Biochemist: The target is the sporulation inhibitor of replication protein SirA, from Halobacillus.

Target sequence: MQFFIFSIKQEIVQLYYYKVEVMKRFFLEFVRNSKSVTYIKQFSYISELFPFKEWIEGCILEKNTSRKNIAFSFPFFDNDIFCGIMDNKNYCCLFQCDSLWQANKDVFQPLRTSSQSFFIIEKGGEHYGWISPLEGQCLLT

Starting minibinder: MENYAELLDNATREEFLRRVDESGLSFEEIAEQLTPEQRKRFIAMILILIAGNYTEEDLEYIDSLQ

Backbone model:
Amino acid sequence: MQFFIFSIKQEIVQLYYYKVEVMKRFFLEFVRNSKSVTYIKQFSYISELFPFKEWIEGCILEKNTSRKNIAFSFPFFDNDIFCGIMDNKNYCCLFQCDSLWQANKDVFQPLRTSSQSFFIIEKGGEHYGWISPLEGQCLLT
Amino acid sequence: MENYAELLDNATREEFLRRVDESGLSFEEIAEQLTPEQRKRFIAMILILIAGNYTEEDLEYIDSLQ
Repeated sequence: MQFFIFSIKQEIVQLYYYKVEVMKRFFLEFVRNSKSVTYIKQFSYISELFPFKEWIEGCILEKNTSRKNIAFSFPFFDNDIFCGIMDNKNYCCLFQCDSLWQANKDVFQPLRTSSQSFFIIEKGGEHYGWISPLEGQCLLT
Repeated sequence: MENYAELLDNATREEFLRRVDESGLSFEEIAEQLTPEQRKRFIAMILILIAGNYTEEDLEYIDSLQ
């Protein structure tokens, strides 16, 4: 299974937390149109920097998980148009894993220890949703 | 240069998006001309309308922003 992880501005999360299908449709089209200036500009505008490289090295690749068949990459950076607009790798990443349970245990739950919110989507769109910080999830409704 | 705050309030959604696309500006640059409330409508129009397959509920949401 392959998952995109998108780091999203908190303002966007607050507006779209209950509009998951809007986010799913946008990101599926963004992945399919990754050379479109309009889609890349929108992604740039709604996304937030998160130190994915450091997080991967520090949080997930702790010694007890180094043998896992989880592989991370930074998508879209072989695309000159994307690189021209997005000047940093640290807005999103892609990972491969064997199961949804592995993804949740080894990636999604650890992501919640950060201060950042993420939108995740499986390649092909079968699984998707928000990953919110544990500390920020004490929602004041 | 266009006045995007006035254009957002007075143009159709389709005309606004067309002018944004023709501008060559970043969305951050356009948003600098907008109020916080106008930015919510701008974000919604871009997220919802460019992806397609939007519903009547989505359009009602956009229209409710302002």

Structural biologist: All structures and effects on binding here are a model's predictions, not measurements.

Biochemist: Taking the starting design as the reference, what does F27V/E32Q do?

Structural biologist: It is predicted to be very damaging. Binder Phe27 rests against target Lys41, Gln42 and Tyr45, while binder Glu32 has no steady partner. The variant cannot be placed reliably. Losing the aromatic ring is the likelier cause, though the substitutions come together.

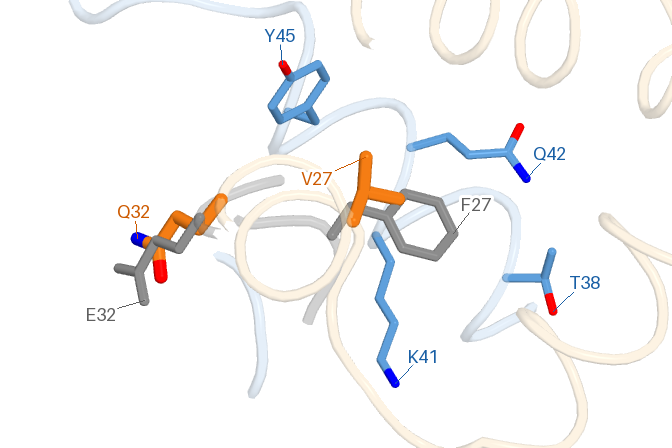
F27V/E32Q, with old side chains in gray, new ones in orange, and target Thr38, Lys41, Gln42 and Tyr45 in blue. Here and below, any dashes link polar atoms that lie close in one sampled model; the description keeps to bonds found in a majority of the models.

Biochemist: What about E28Q/A31L/L47Y?

Structural biologist: That design is predicted to bind far worse. In the reference, binder Glu28 and Ala31 touch target Tyr45, and binder Leu47 nestles among target Tyr16, Phe26 and Gln42. No convincing binding mode remains, perhaps because tyrosine is too bulky for the leucine's site.

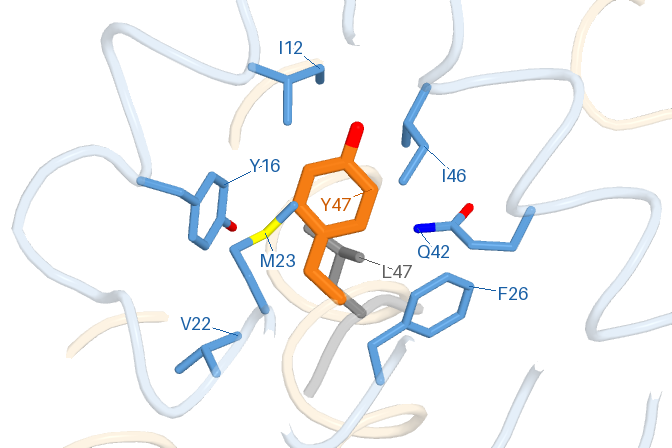
L47Y laid onto the earlier pose, near target Tyr16, Phe26 and Gln42.

Biochemist: How does L25Q/A31N/N53H fare?

Structural biologist: It is predicted to be advantageous and becomes the reference. Binder residue 25, in a loop, keeps its backbone hydrogen bond to target Lys41, residue 31 still meets target Tyr45, and residue 53 still grazes target Arg25. New backbone hydrogen bonds join binder Ser23 to target Lys41 and binder Ile43 to target Gln42. That suggests better seating, but no single substitution can take the credit.

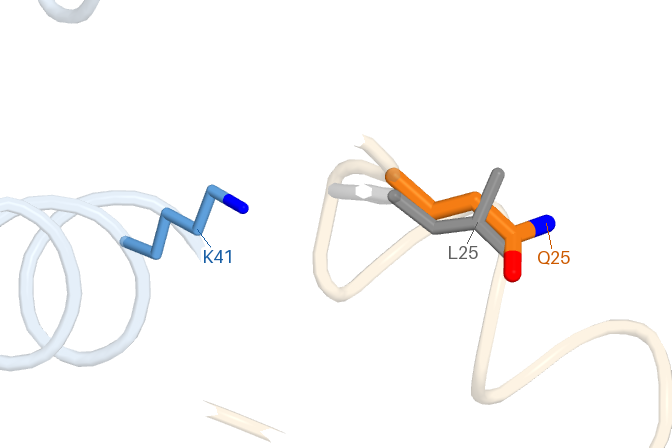
L25Q beside target Lys41.

Biochemist: And I43V/H53D?

Structural biologist: It is superior by the score, so both substitutions carry forward into the reference. In the binder's fourth helix, the smaller Val43 gives up contact with target Ile12 but retains target Tyr45 and the backbone bond to target Gln42. Binder Asp53 only brushes target Arg25, as histidine does. Opposite charges might help, but the contacts don't explain the gain.

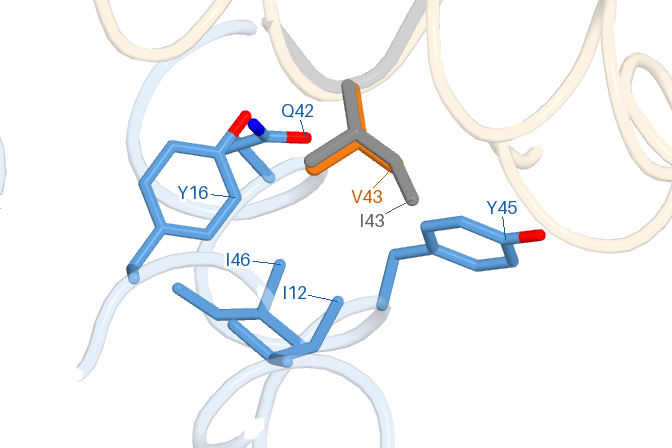
I43V with target Ile12, Tyr16, Gln42 and Tyr45.

Biochemist: What comes of K40H/A51S?

Structural biologist: The pair is predicted to be tolerated, with essentially no change, so the reference stays. Binder His40 keeps the lysine's contact with target Leu15 and adds a hydrogen bond to target Glu11. In a binder loop, Ala51 touches target Arg25 and Glu29, whereas serine touches only the latter. These effects may cancel, or both may be minor.

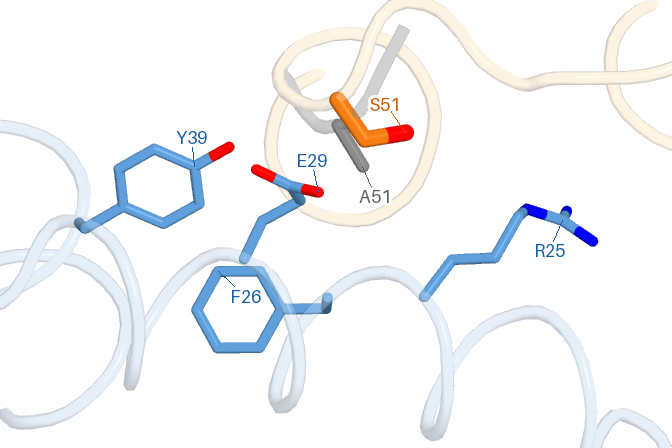
A51S with target Arg25, Phe26, Glu29 and Tyr39.

Biochemist: How does the round with F27S/A51L go?

Structural biologist: The calculation strongly disfavors it. Binder Ser27 keeps target Tyr45 and hydrogen-bonds to target Lys9, but loses the ring's contacts with target Lys41 and Gln42. Binder Leu51 keeps the alanine's partners. The pose shifts, forming some new contacts but breaking the backbone bonds from binder Gln25 and Val43, so the ring may help position the binder.

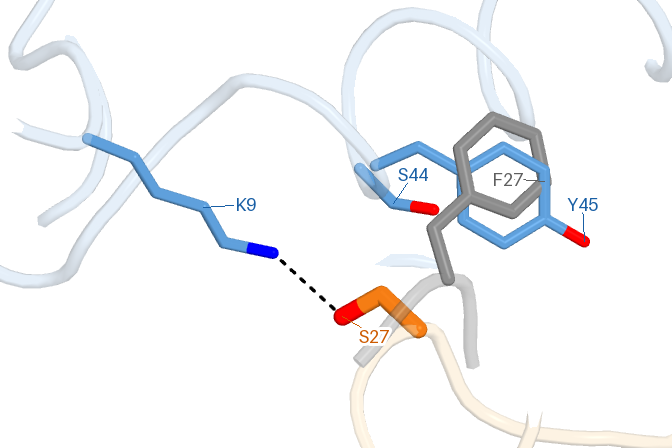
F27S, with the old binder laid onto the new pose, near target Lys9, Ser44 and Tyr45.

Biochemist: What about E28K/K40W/L47F?

Structural biologist: It is far inferior by the score. Binder Leu47 fits among target Tyr16, Met23, Phe26 and Gln42 in the reference, but the variant has no dependable placement. Phenylalanine is also hydrophobic, so shape may matter there. The charge reversal beside target Tyr45 or the tryptophan beside target Leu15 could also be responsible.

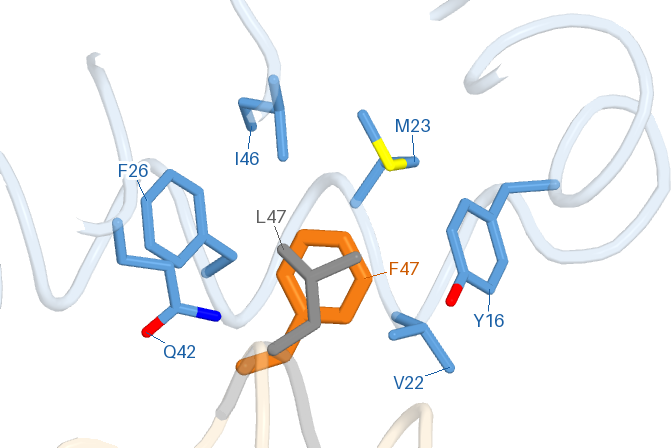
L47F among target Tyr16, Met23, Phe26 and Gln42.

Biochemist: And D21N/A44S/A51I?

Structural biologist: Binding is predicted to be much worse. Binder residue 21 keeps its hydrogen bond to target Thr38, and binder Ser44 gains one to target Tyr16, which alanine hardly reaches. Binder Ile51 stays on target Arg25 while trading target Glu29 for Phe26. Further contacts appear elsewhere, so the contacts leave this decline unexplained.

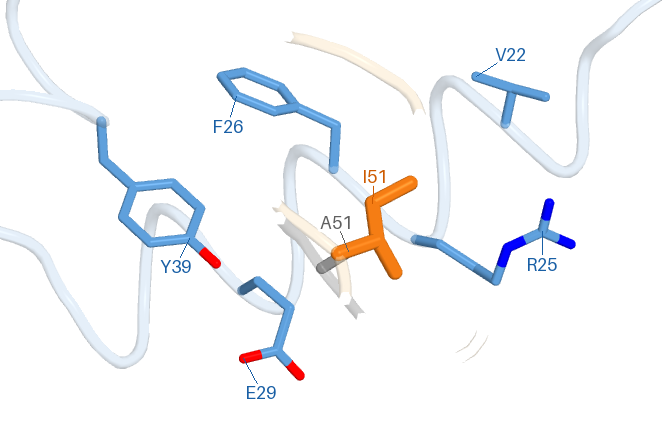
A51I beside target Arg25, Phe26 and Glu29.

Biochemist: What does L47Y/A51P do?

Structural biologist: It is predicted to be severely damaging, and the binder's position becomes uncertain. Tyrosine may crowd the leucine's site around target Met23 and Phe26, while proline could distort the binder loop facing target Arg25 and Glu29.

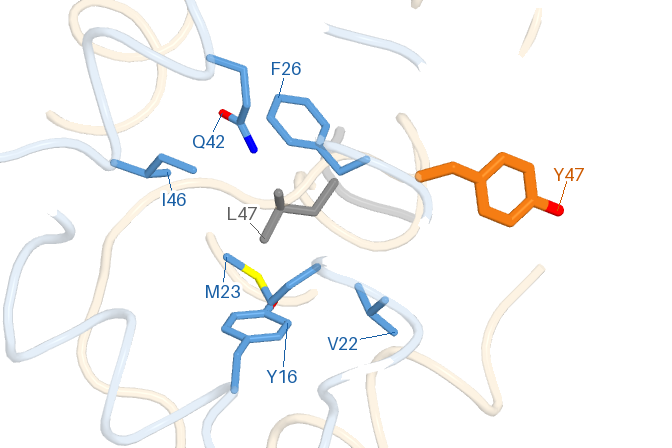
L47Y overlaid on the earlier pose, with target Tyr16, Met23 and Phe26.

Biochemist: How about A44V/A51V/Y61Q?

Structural biologist: This set is heavily disfavored by the calculation, with no trustworthy complex to inspect. Tyr61, in the binder's fifth helix, normally lies against target Tyr16 and Lys19. Glutamine removes that aromatic surface, and the branched valines may fit poorly where the alanines sit.

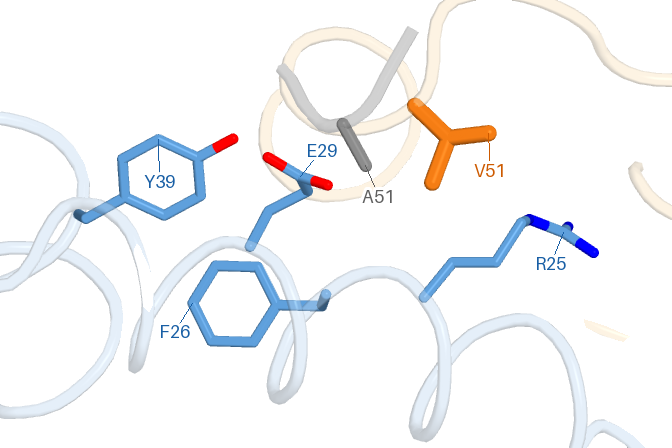
A51V laid onto the earlier pose, near target Arg25, Phe26 and Glu29.

Biochemist: What happens with E28Y/L47E?

Structural biologist: It is predicted to bind far worse. The reference has binder Glu28 against target Tyr45 and binder Leu47 in a largely hydrophobic site, while the variant finds no clear arrangement. Burying a carboxylate beside target Met23 and Phe26 would plausibly be costly.

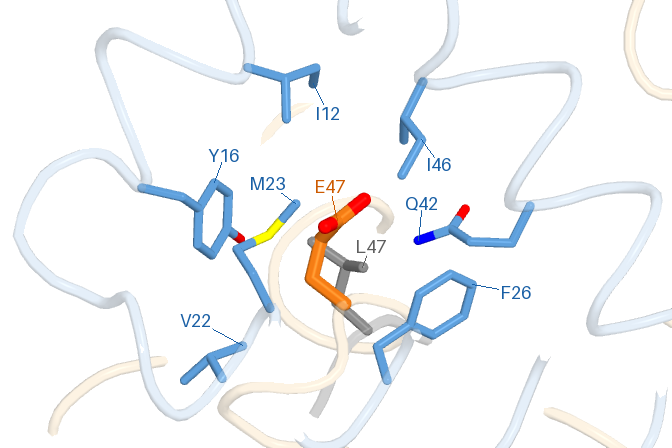
L47E overlaid on the earlier pose, among target Tyr16, Met23 and Phe26.

Biochemist: And the round with I46G/L47Y?

Structural biologist: By the score it is greatly inferior, and its binding mode is unresolved. Glycine removes the binder side chain that leans on target Gln42 and may loosen the fourth helix. Tyrosine at binder position 47 again accompanies a large loss, now with a different companion.

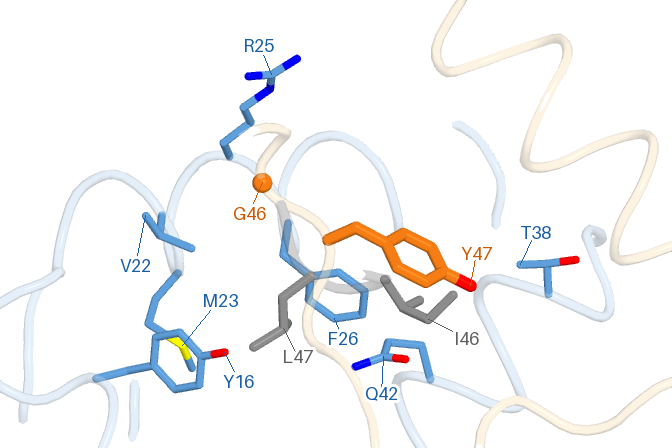
I46G/L47Y with target Tyr16, Phe26, Thr38 and Gln42.

Biochemist: What is the call on F27Q/I46Y/Y61R?

Structural biologist: It is predicted to be highly damaging. The binder gives up the rings facing target Tyr45 and Tyr16 and gains a bulky one beside target Gln42. Lost aromatic packing is a reasonable guess, but the placement is too doubtful to show new contacts.

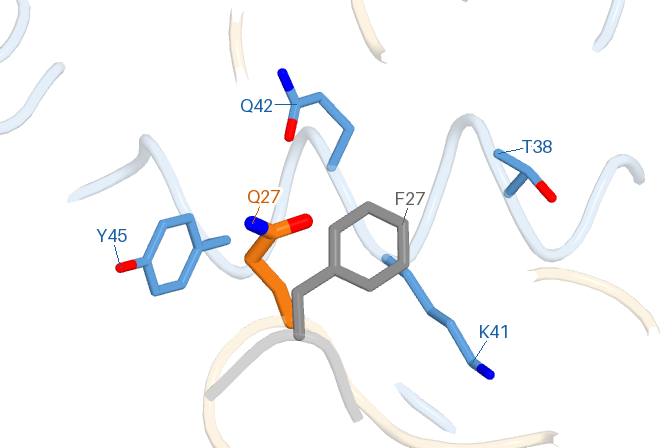
F27Q laid onto the earlier pose, near target Lys41, Gln42 and Tyr45.

Biochemist: How does K40R/L47H/Y61F compare?

Structural biologist: The calculation disfavors it by a wide margin. Binder Arg40 and Phe61 keep their predecessors' partners. Binder His47 stays in the leucine's site, adds target Val22 and hydrogen-bonds to target Gln42. Binder Glu57 gains a salt bridge to target Lys19, while binder Ala51 loses target Glu29. Burying a polar ring may cost more than the new bonds return.

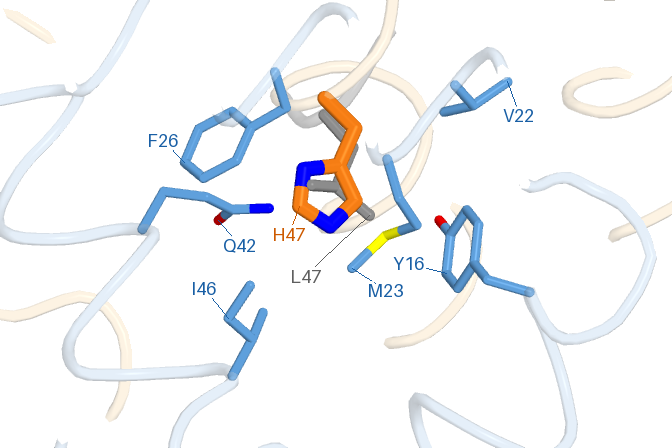
L47H among target Tyr16, Val22, Met23, Phe26 and Gln42.

Biochemist: What about Q25L/F27V/V43L?

Structural biologist: Much worse binding is predicted. Binder Val27 reaches only target Tyr45, losing target Lys41 and Gln42. Binder Leu43 adds target Ile12 and Tyr16 but drops the backbone bond to target Gln42. Target Lys41 keeps its bond to binder residue 25 and loses the one to binder Ser23. The added contacts, including a hydrogen bond from binder Asn31 to target Tyr45, apparently don't compensate.

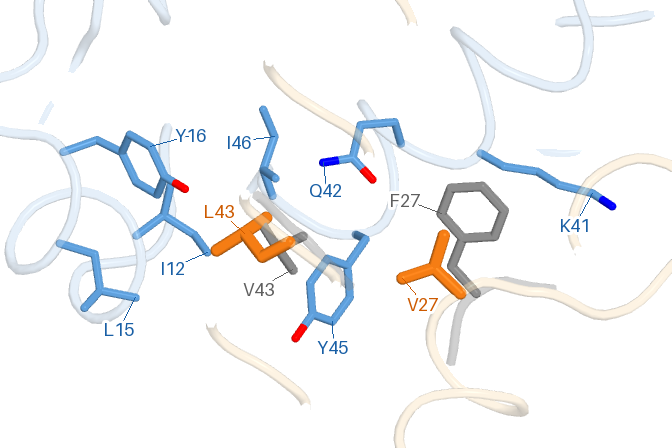
F27V/V43L with target Ile12, Tyr16, Lys41, Gln42 and Tyr45.

Biochemist: And F27H/E28A/A44L?

Structural biologist: That variant is far inferior by the score and cannot be positioned with confidence. Binder Phe27 and Glu28 both meet target Tyr45, and a polar ring and a short alanine may cover it poorly. Leucine at binder position 44 could also crowd target Tyr16.

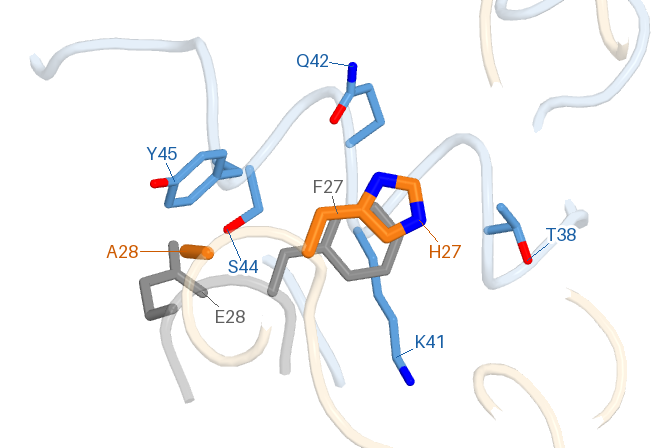
F27H/E28A overlaid on the earlier pose, near target Lys41, Gln42 and Tyr45.

Biochemist: Which design is best overall?

Structural biologist: The one carrying L25Q/A31N/I43V/N53D, built up in the third and fourth rounds. It is predicted to bind far better than the start, with a confidently modelled interface.

Final sequence: MENYAELLDNATREEFLRRVDESGQSFEEINEQLTPEQRKRFVAMILILIAGDYTEEDLEYIDSLQ

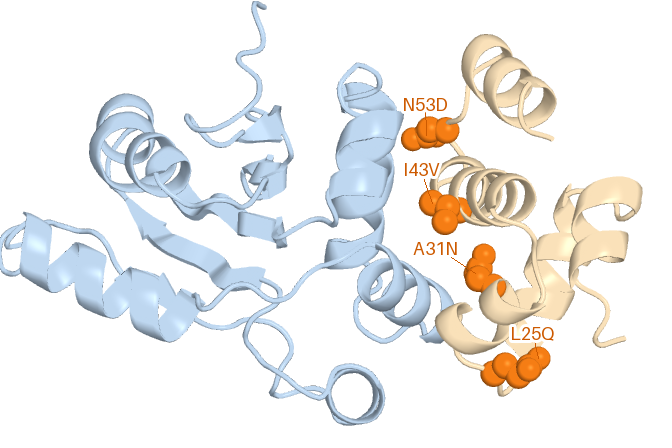
The final complex, with the target pale blue, the binder pale orange and side chains that differ from the start as orange spheres.

Biochemist: So what does this target want from a binder?

Structural biologist: The predictions favor two hydrophobic anchors: binder Phe27 against target Lys41, Gln42 and Tyr45, and binder Leu47 among target Tyr16, Met23, Phe26 and Gln42. Every variant replacing either is predicted to bind far worse, although each carries other substitutions too.

Around them, the favored design sets nonpolar binder Val43, Ile46, Ile48 and Ile50 against target Tyr45, Gln42, Val22 and Phe26 respectively, and the ring of binder Tyr61 against target Tyr16 and Lys19. Binder Asp21 hydrogen-bonds to target Thr38, binder Asp58 forms a salt bridge with target Arg25, and backbone bonds engage target Tyr39, Lys41 and Gln42.

On the binder, the predictions lean toward alanine at 44 and alanine or serine at 51. They argue against smaller or polar residues at 27, against aromatic or charged residues at 47, and against trading a well-fitting hydrophobic side chain for an extra hydrogen bond.